Shaping a nanobody against a bacterial DUF4160 protein

A site built from both strand and helix poses a double chemical problem: a binder must satisfy exposed backbone groups with hydrogen bonds while fitting around aromatic, aliphatic and charged side chains. The target here, a bacterial DUF4160 domain-containing protein, presents such a site. All structures and binding outcomes below are predictions, with no experimental measurement behind them.

Target sequence: MPTILNINGFRFVIWPSDHEPPHVHVFKGKGEAKVYIGSGEMAPSFVLIHDLTKREARQIWDIVAEHQNQLLNAWEGIHGNLDN

Starting nanobody: QVQLVESGGGPVEAGGSLRLSCAASGRTSSIQQFAWFRQAPGKEREFLSVLNWKTGSTSIADSVKGRFTMSRDPAKITVYLQMNGLKPEDTAVYYCAAVSIPFVGAERYSKYFDDWGQGTQVTVSS

Structure prediction before any mutation:
């Protein structure tokens, strides 16, 4: 399971079996989120949140927004889709 | 910090219409979504509508689709809820909320909204 980022106890994972649009799975303890990464002027958005606090959701969003290009590059590297 | 002030509630007869307003002030540049919720006495808070502040696109809960419409005035940093064909079961306190994190399916994630207005009462008589 390729971990792309590990920050503040959050693991950011992109699975090879995932499908578009580009997204990242986030884990901390029992907590889980799925976040559309966005691109350019499109901000990240939460698709799913389980067992995470409001503060943790804020932290996750800030990290995805800050590392948006890195996460998109990782998605493309794993899924090989350069035309989108 | 964002302050939200709802207005436009009040008594109305069944079949009537009301337009609610929610004006935002303070640190409004970070707002990504506005939403309308309502809560009737003894019931859980119910999602009604969400508006993406950056695009203007909206989503309406199935229970009120066709009767309620959400809109915005970017110059006034204000969102509206137009309510038509009102029924006694629409009686509730209506809340405006704002969040700096966008959600797909915002109806499931009200506990993550950062800022809430004090609410405005809508009372629909039969």
């Amino acid at each position: 399971m390729p971990t792309i980022l590990n920050i503040n106890g959050f693991r950011f994972v992109i699975w090879p079996s995932d499908h578009e649009p580009p997204h990242v799975h986030v884990f901390k303890g029992k907590g889980e989120a799925k976040v559309y990464i966005g691109s350019g002027e499109m901000a990240p958005s939460f698709v799913l949140i389980h067992d995470l606090t409001k503060r943790e959701a804020r932290q996750i969003w800030d990290i995805v927004a800050e590392h948006q290009n890195q996460l998109l590059n990782a998605w493309e590297g794993i899924h090989g889709n350069l035309d989108n | 910090q964002v302050q939200l002030v709802e207005s436009g509630g009040g008594p109305v007869e069944a079949g009537g219409s009301l337009r609610l307003s929610c004006a935002a002030s303070g640190r409004t540049s970070s707002i990504q979504q506005f939403a309308w919720f309502r809560q009737a006495p003894g019931k859980e808070r119910e999602f009604l509508s969400v508006l993406n502040w950056k695009t203007g696109s909206t989503s309406i809960a199935d229970s009120v689709k066709g009767r309620f419409t959400m809109s915005r005035d970017p110059a006034k940093i204000t969102v509206y809820l137009q309510m038509n064909g009102l029924k006694p079961e629409d009686t509730a306190v209506y809340y405006c909320a704002a969040v700096s994190i966008p959600f797909v399916g915002a109806e499931r994630y009200s506990k993550y909204f950062d800022d809430w207005g004090q609410g405005t009462q809508v009372t629909v008589s039969s």

Numbering is sequential along each chain and follows no antibody scheme. The nanobody initially engages through CDR3. Its P102 and V104 form backbone hydrogen bonds with target strand residue F46, while its S100, I101, Y112 and F113 reach the target helix. Each mutant is compared with the parent sequence, meaning the best design so far.

With F103N applied to CDR3, predicted binding is greatly reduced. Binder F103 rests against target F46, whereas the asparagine mutant cannot be placed reliably on the target. A small polar amide is probably a poor partner for that aromatic ring, and phenylalanine stays.

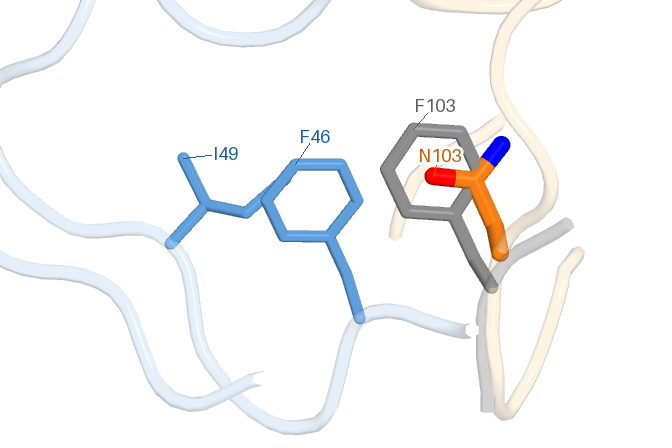
Binder change F103N near target F46 and I49, with the old side chain gray, the new one orange and target residues blue. Dashes in these pictures mark polar contacts in a single prediction; some don't hold up in repeat predictions, and the text doesn't count them.

Following P102L, the nanobody is expected to bind more tightly. Proline lies against target S45 and W61; leucine keeps S45 and trades W61 for target loop residue P44. The backbone hydrogen bond to target F46 survives. Either the new packing or release from proline's rigid ring could be responsible, and L102 enters the parent sequence.

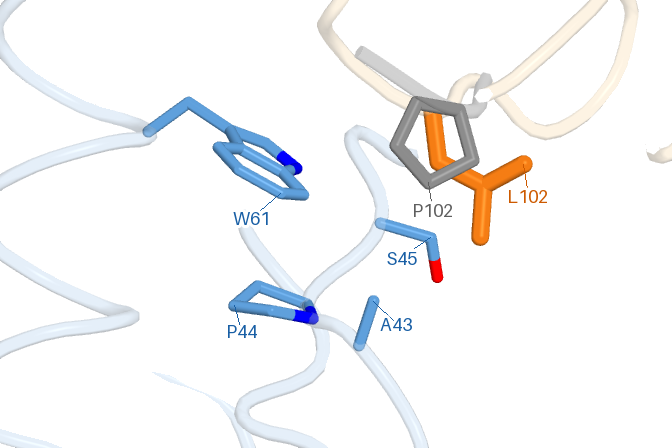
Binder change P102L with target A43, P44, S45 and W61.

For the Q32W mutant, in CDR1, the modelled interface binds about as well as before. Glutamine already touches target W61, and tryptophan adds target A43. The larger ring brings no evident benefit, so Q32 is retained.

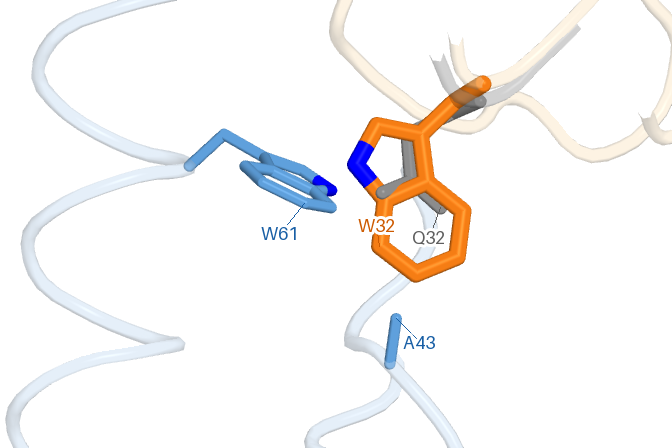
Binder change Q32W with target A43 and W61.

The change G105F greatly improves predicted affinity. Glycine has no stable contact, and phenylalanine only grazes target F46 and V47, but neighboring binder V104 gains packing against target S45 and F46. The benefit may therefore be indirect, with the loss of a flexible glycine settling CDR3 along the strand. F105 is carried forward.

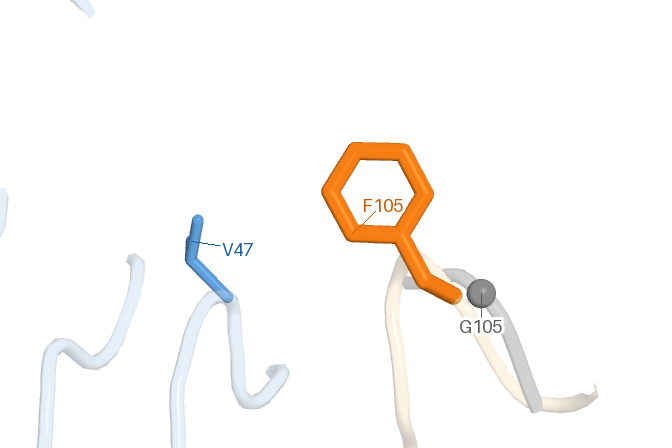
Binder change G105F with target V47.

With F103L applied, computed binding is enhanced. Phenylalanine in this parent sequence sits against target F46 and I49, which leucine merely brushes, and binder I101 loses its contact with target A57. These contacts do not explain the gain. Taken with the asparagine result, it suggests that the position prefers a hydrophobic group but needs no ring. L103 joins the parent sequence.

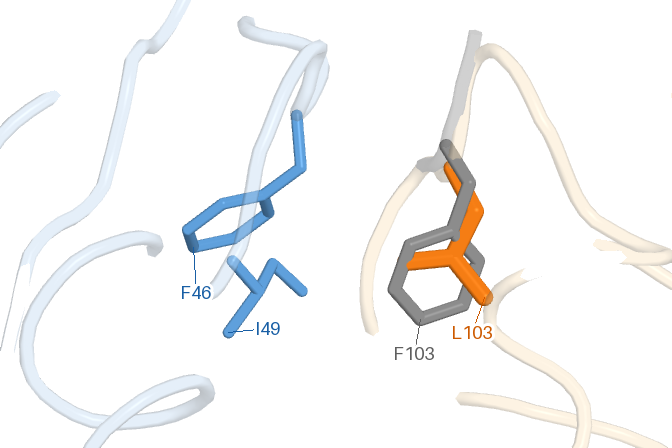
Binder change F103L with target F46 and I49.

Following Y112T, the nanobody is predicted to bind far less tightly. Tyrosine spans strand and helix, lying against target I49, K54 and A57 and hydrogen bonding to the backbone of target L52. Threonine loses that bond and only skims target I49 and K54. It also has a hydroxyl, but apparently lacks the reach, so Y112 stays.

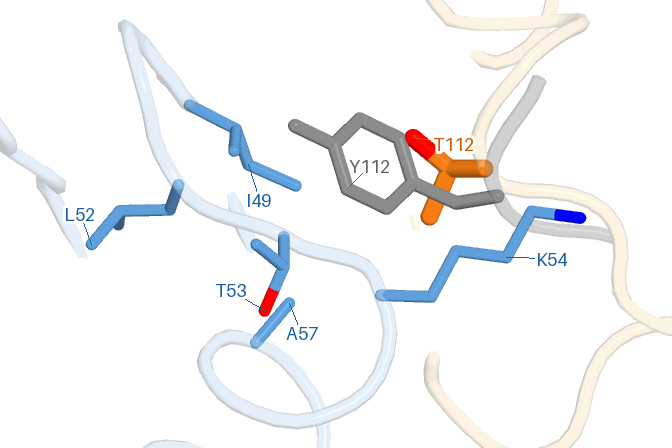
Binder change Y112T with target I49, L52, T53, K54 and A57.

For the L102P mutant, the modelled interface binds worse. Restoring proline gives up target A43 and P44 and recovers target W61, while the S45 contact and backbone bond to F46 persist. The earlier preference thus holds in the altered loop, and leucine is kept.

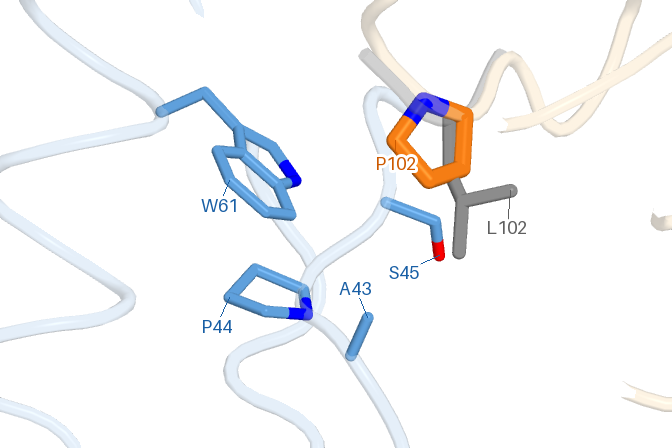
Binder change L102P with target A43, P44, S45 and W61.

The change L102Q leaves predicted affinity about as it is. Glutamine keeps target S45 and the backbone bond but loses target A43 and P44, while binder L103 settles against target F46. Since those loop contacts appear dispensable, leucine's advantage over proline may lie mainly in a less constrained backbone. The parent sequence retains L102.

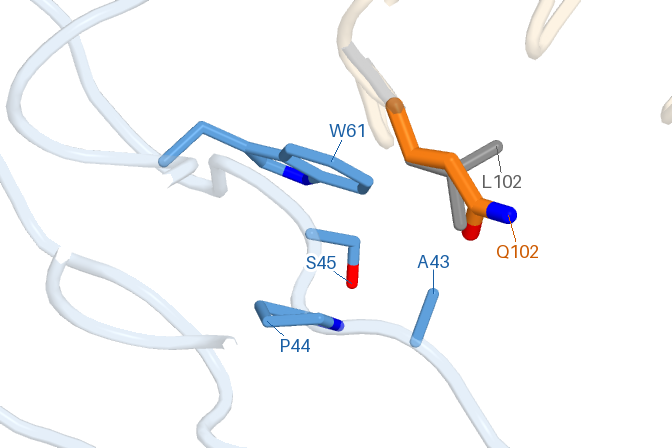
Binder change L102Q with target A43, P44, S45 and W61.

With F105N applied, binding is expected to be roughly maintained. Phenylalanine now leans on target V47, whereas asparagine finds no lasting partner, and binder I101 regains target A57. This supports the idea that replacing glycine matters more than supplying a ring. F105 remains.

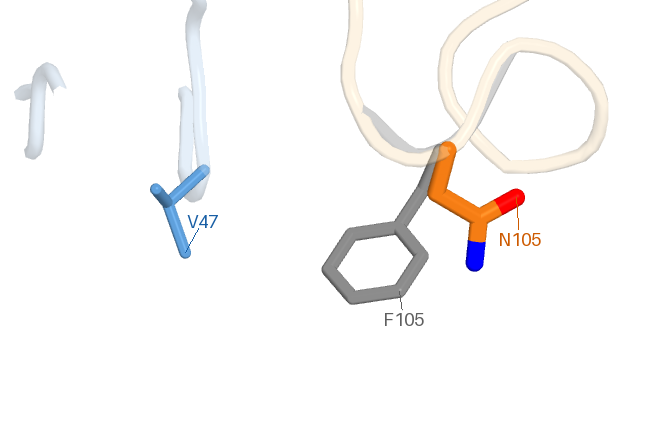
Binder change F105N with target V47.

Following F113Y, the nanobody is computed to bind much less tightly. Both residues hydrogen bond to target K54 through their own backbone, and binder L103 even gains packing against target F46, so the contacts leave the loss unexplained. The added hydroxyl might disturb how CDR3 folds against the nanobody itself. The change is discarded.

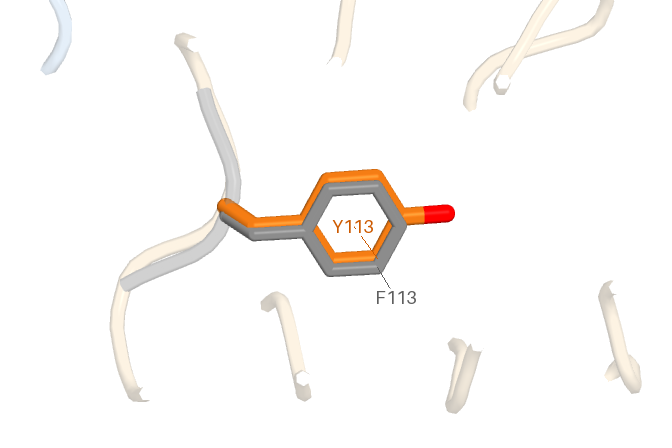
Binder change F113Y, with no target residue near enough to be drawn.

For the D114S mutant, the interface is predicted to bind far worse. Aspartate makes only glancing contact with target K54, yet the serine mutant has no dependable bound arrangement. The negative charge may attract that lysine or help organize the base of CDR3, although so light a contact establishes neither. D114 is kept.

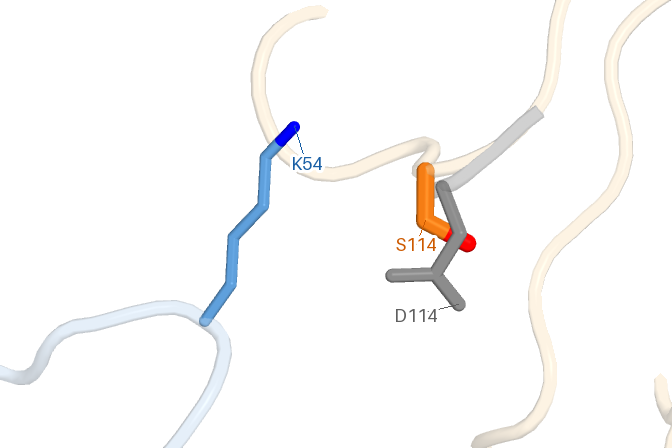
Binder change D114S near target K54, with the mutant laid onto the parent sequence's pose.

The change Y109R sharply weakens predicted affinity. Tyrosine covers target L48 and I49 and hydrogen bonds to the I49 backbone. Arginine preserves the bond but loses the packing, and a new contact between binder L103 and target F46 does not compensate. A flat ring probably suits this aliphatic patch better than a flexible, charged chain, so Y109 stays.

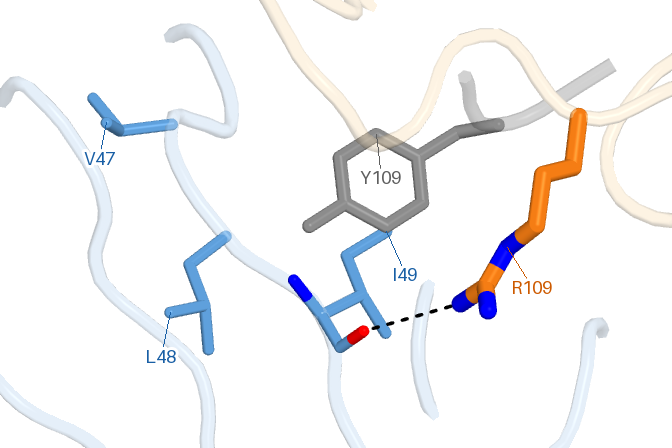
Binder change Y109R with target V47, L48 and I49.

With V104I applied, modelled binding is essentially maintained. Both side chains nestle among target Y36, S45, F46 and V47, and both residues pair with the F46 backbone. Binder Y112 picks up target T53. The extra carbon seems to fit without adding much, and valine is retained.

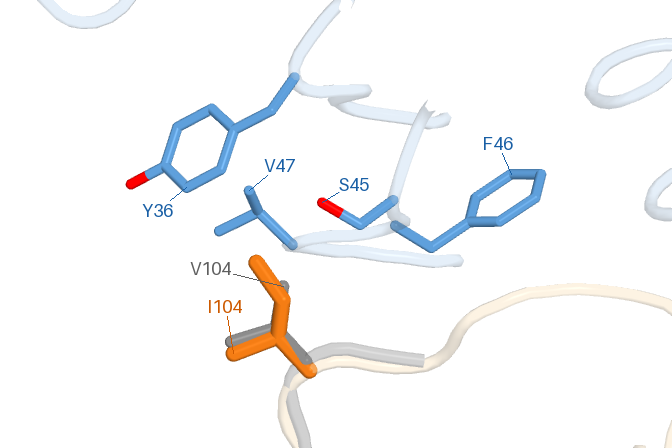
Binder change V104I with target Y36, S45, F46 and V47.

Following Y112I, the nanobody is expected to bind less tightly. Isoleucine holds on to target I49 but loses target K54, A57 and the hydrogen bond to L52. The remaining hydrophobic contact may explain why the penalty is milder than with threonine. Tyrosine remains in place.

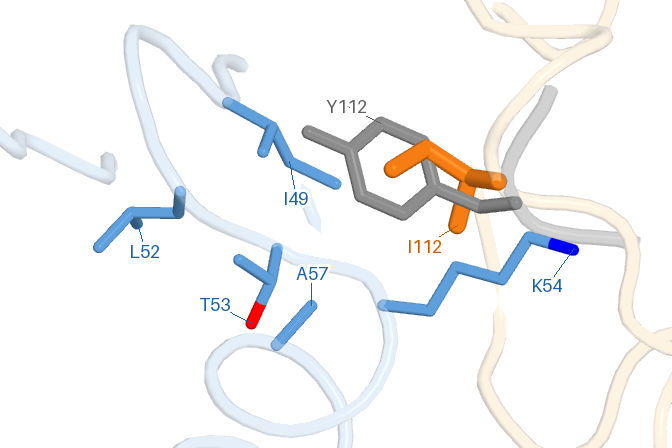
Binder change Y112I with target I49, L52, T53, K54 and A57.

For the Y112D mutant, the computed interface binds far worse. Where tyrosine bridges target I49 and the helix, aspartate yields no trustworthy model of the complex. Even with target K54 nearby, a short carboxylate appears unable to replace the ring's surface and reach. The parent sequence is unchanged.

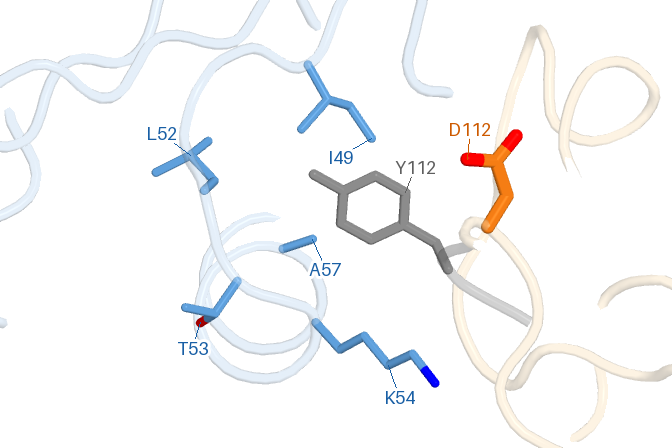
Binder change Y112D laid onto the parent sequence's pose, with target I49, L52, T53, K54 and A57.

The change F105D leaves predicted affinity much the same. Aspartate gives up phenylalanine's contact with target V47 and lightly touches target F46. Aromatic, amide and acidic side chains thus perform similarly here, consistent with an effect on the loop backbone. F105 is retained.

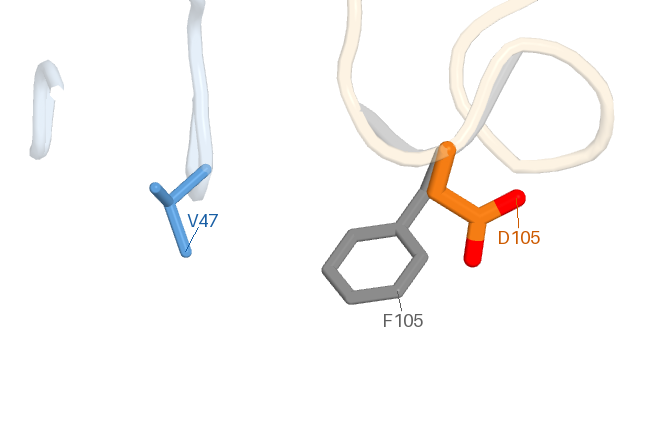
Binder change F105D with target V47.

The best design overall is P102L+F103L+G105F. It is predicted to bind far better than the starting nanobody, and its interface is modelled with confidence.

Final sequence: QVQLVESGGGPVEAGGSLRLSCAASGRTSSIQQFAWFRQAPGKEREFLSVLNWKTGSTSIADSVKGRFTMSRDPAKITVYLQMNGLKPEDTAVYYCAAVSILLVFAERYSKYFDDWGQGTQVTVSS

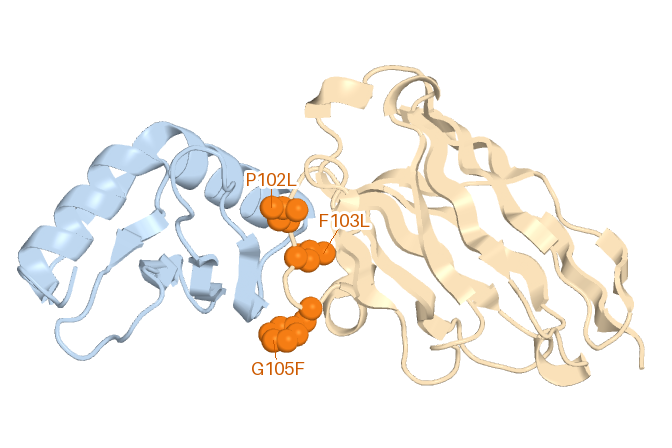
The whole final complex, with the target pale blue, the binder pale orange and the side chains changed by P102L+F103L+G105F as orange spheres.

The predictions favor a CDR3 that pairs with the backbone of target F46 through binder positions 102 and 104 and surrounds that pairing with nonpolar packing. Leucine or glutamine serves at 102, leucine is the best residue tried at 103, and valine or isoleucine fits at 104. Position 105 accepts varied side chains in place of glycine. Binder S100 hydrogen bonds to target R58, and binder I101 contacts target F46, R58 and W61, though neither position is tested by a change.

Farther along the binder, the predictions favor tyrosine at both 109 and 112, each combining broad packing around target I49 with a hydrogen bond to the target backbone. They also favor keeping F113 and D114, for less certain reasons. The choices to avoid are proline at 102, asparagine at 103, glycine at 105, arginine at 109, smaller nonaromatic residues at 112, tyrosine at 113 and serine at 114.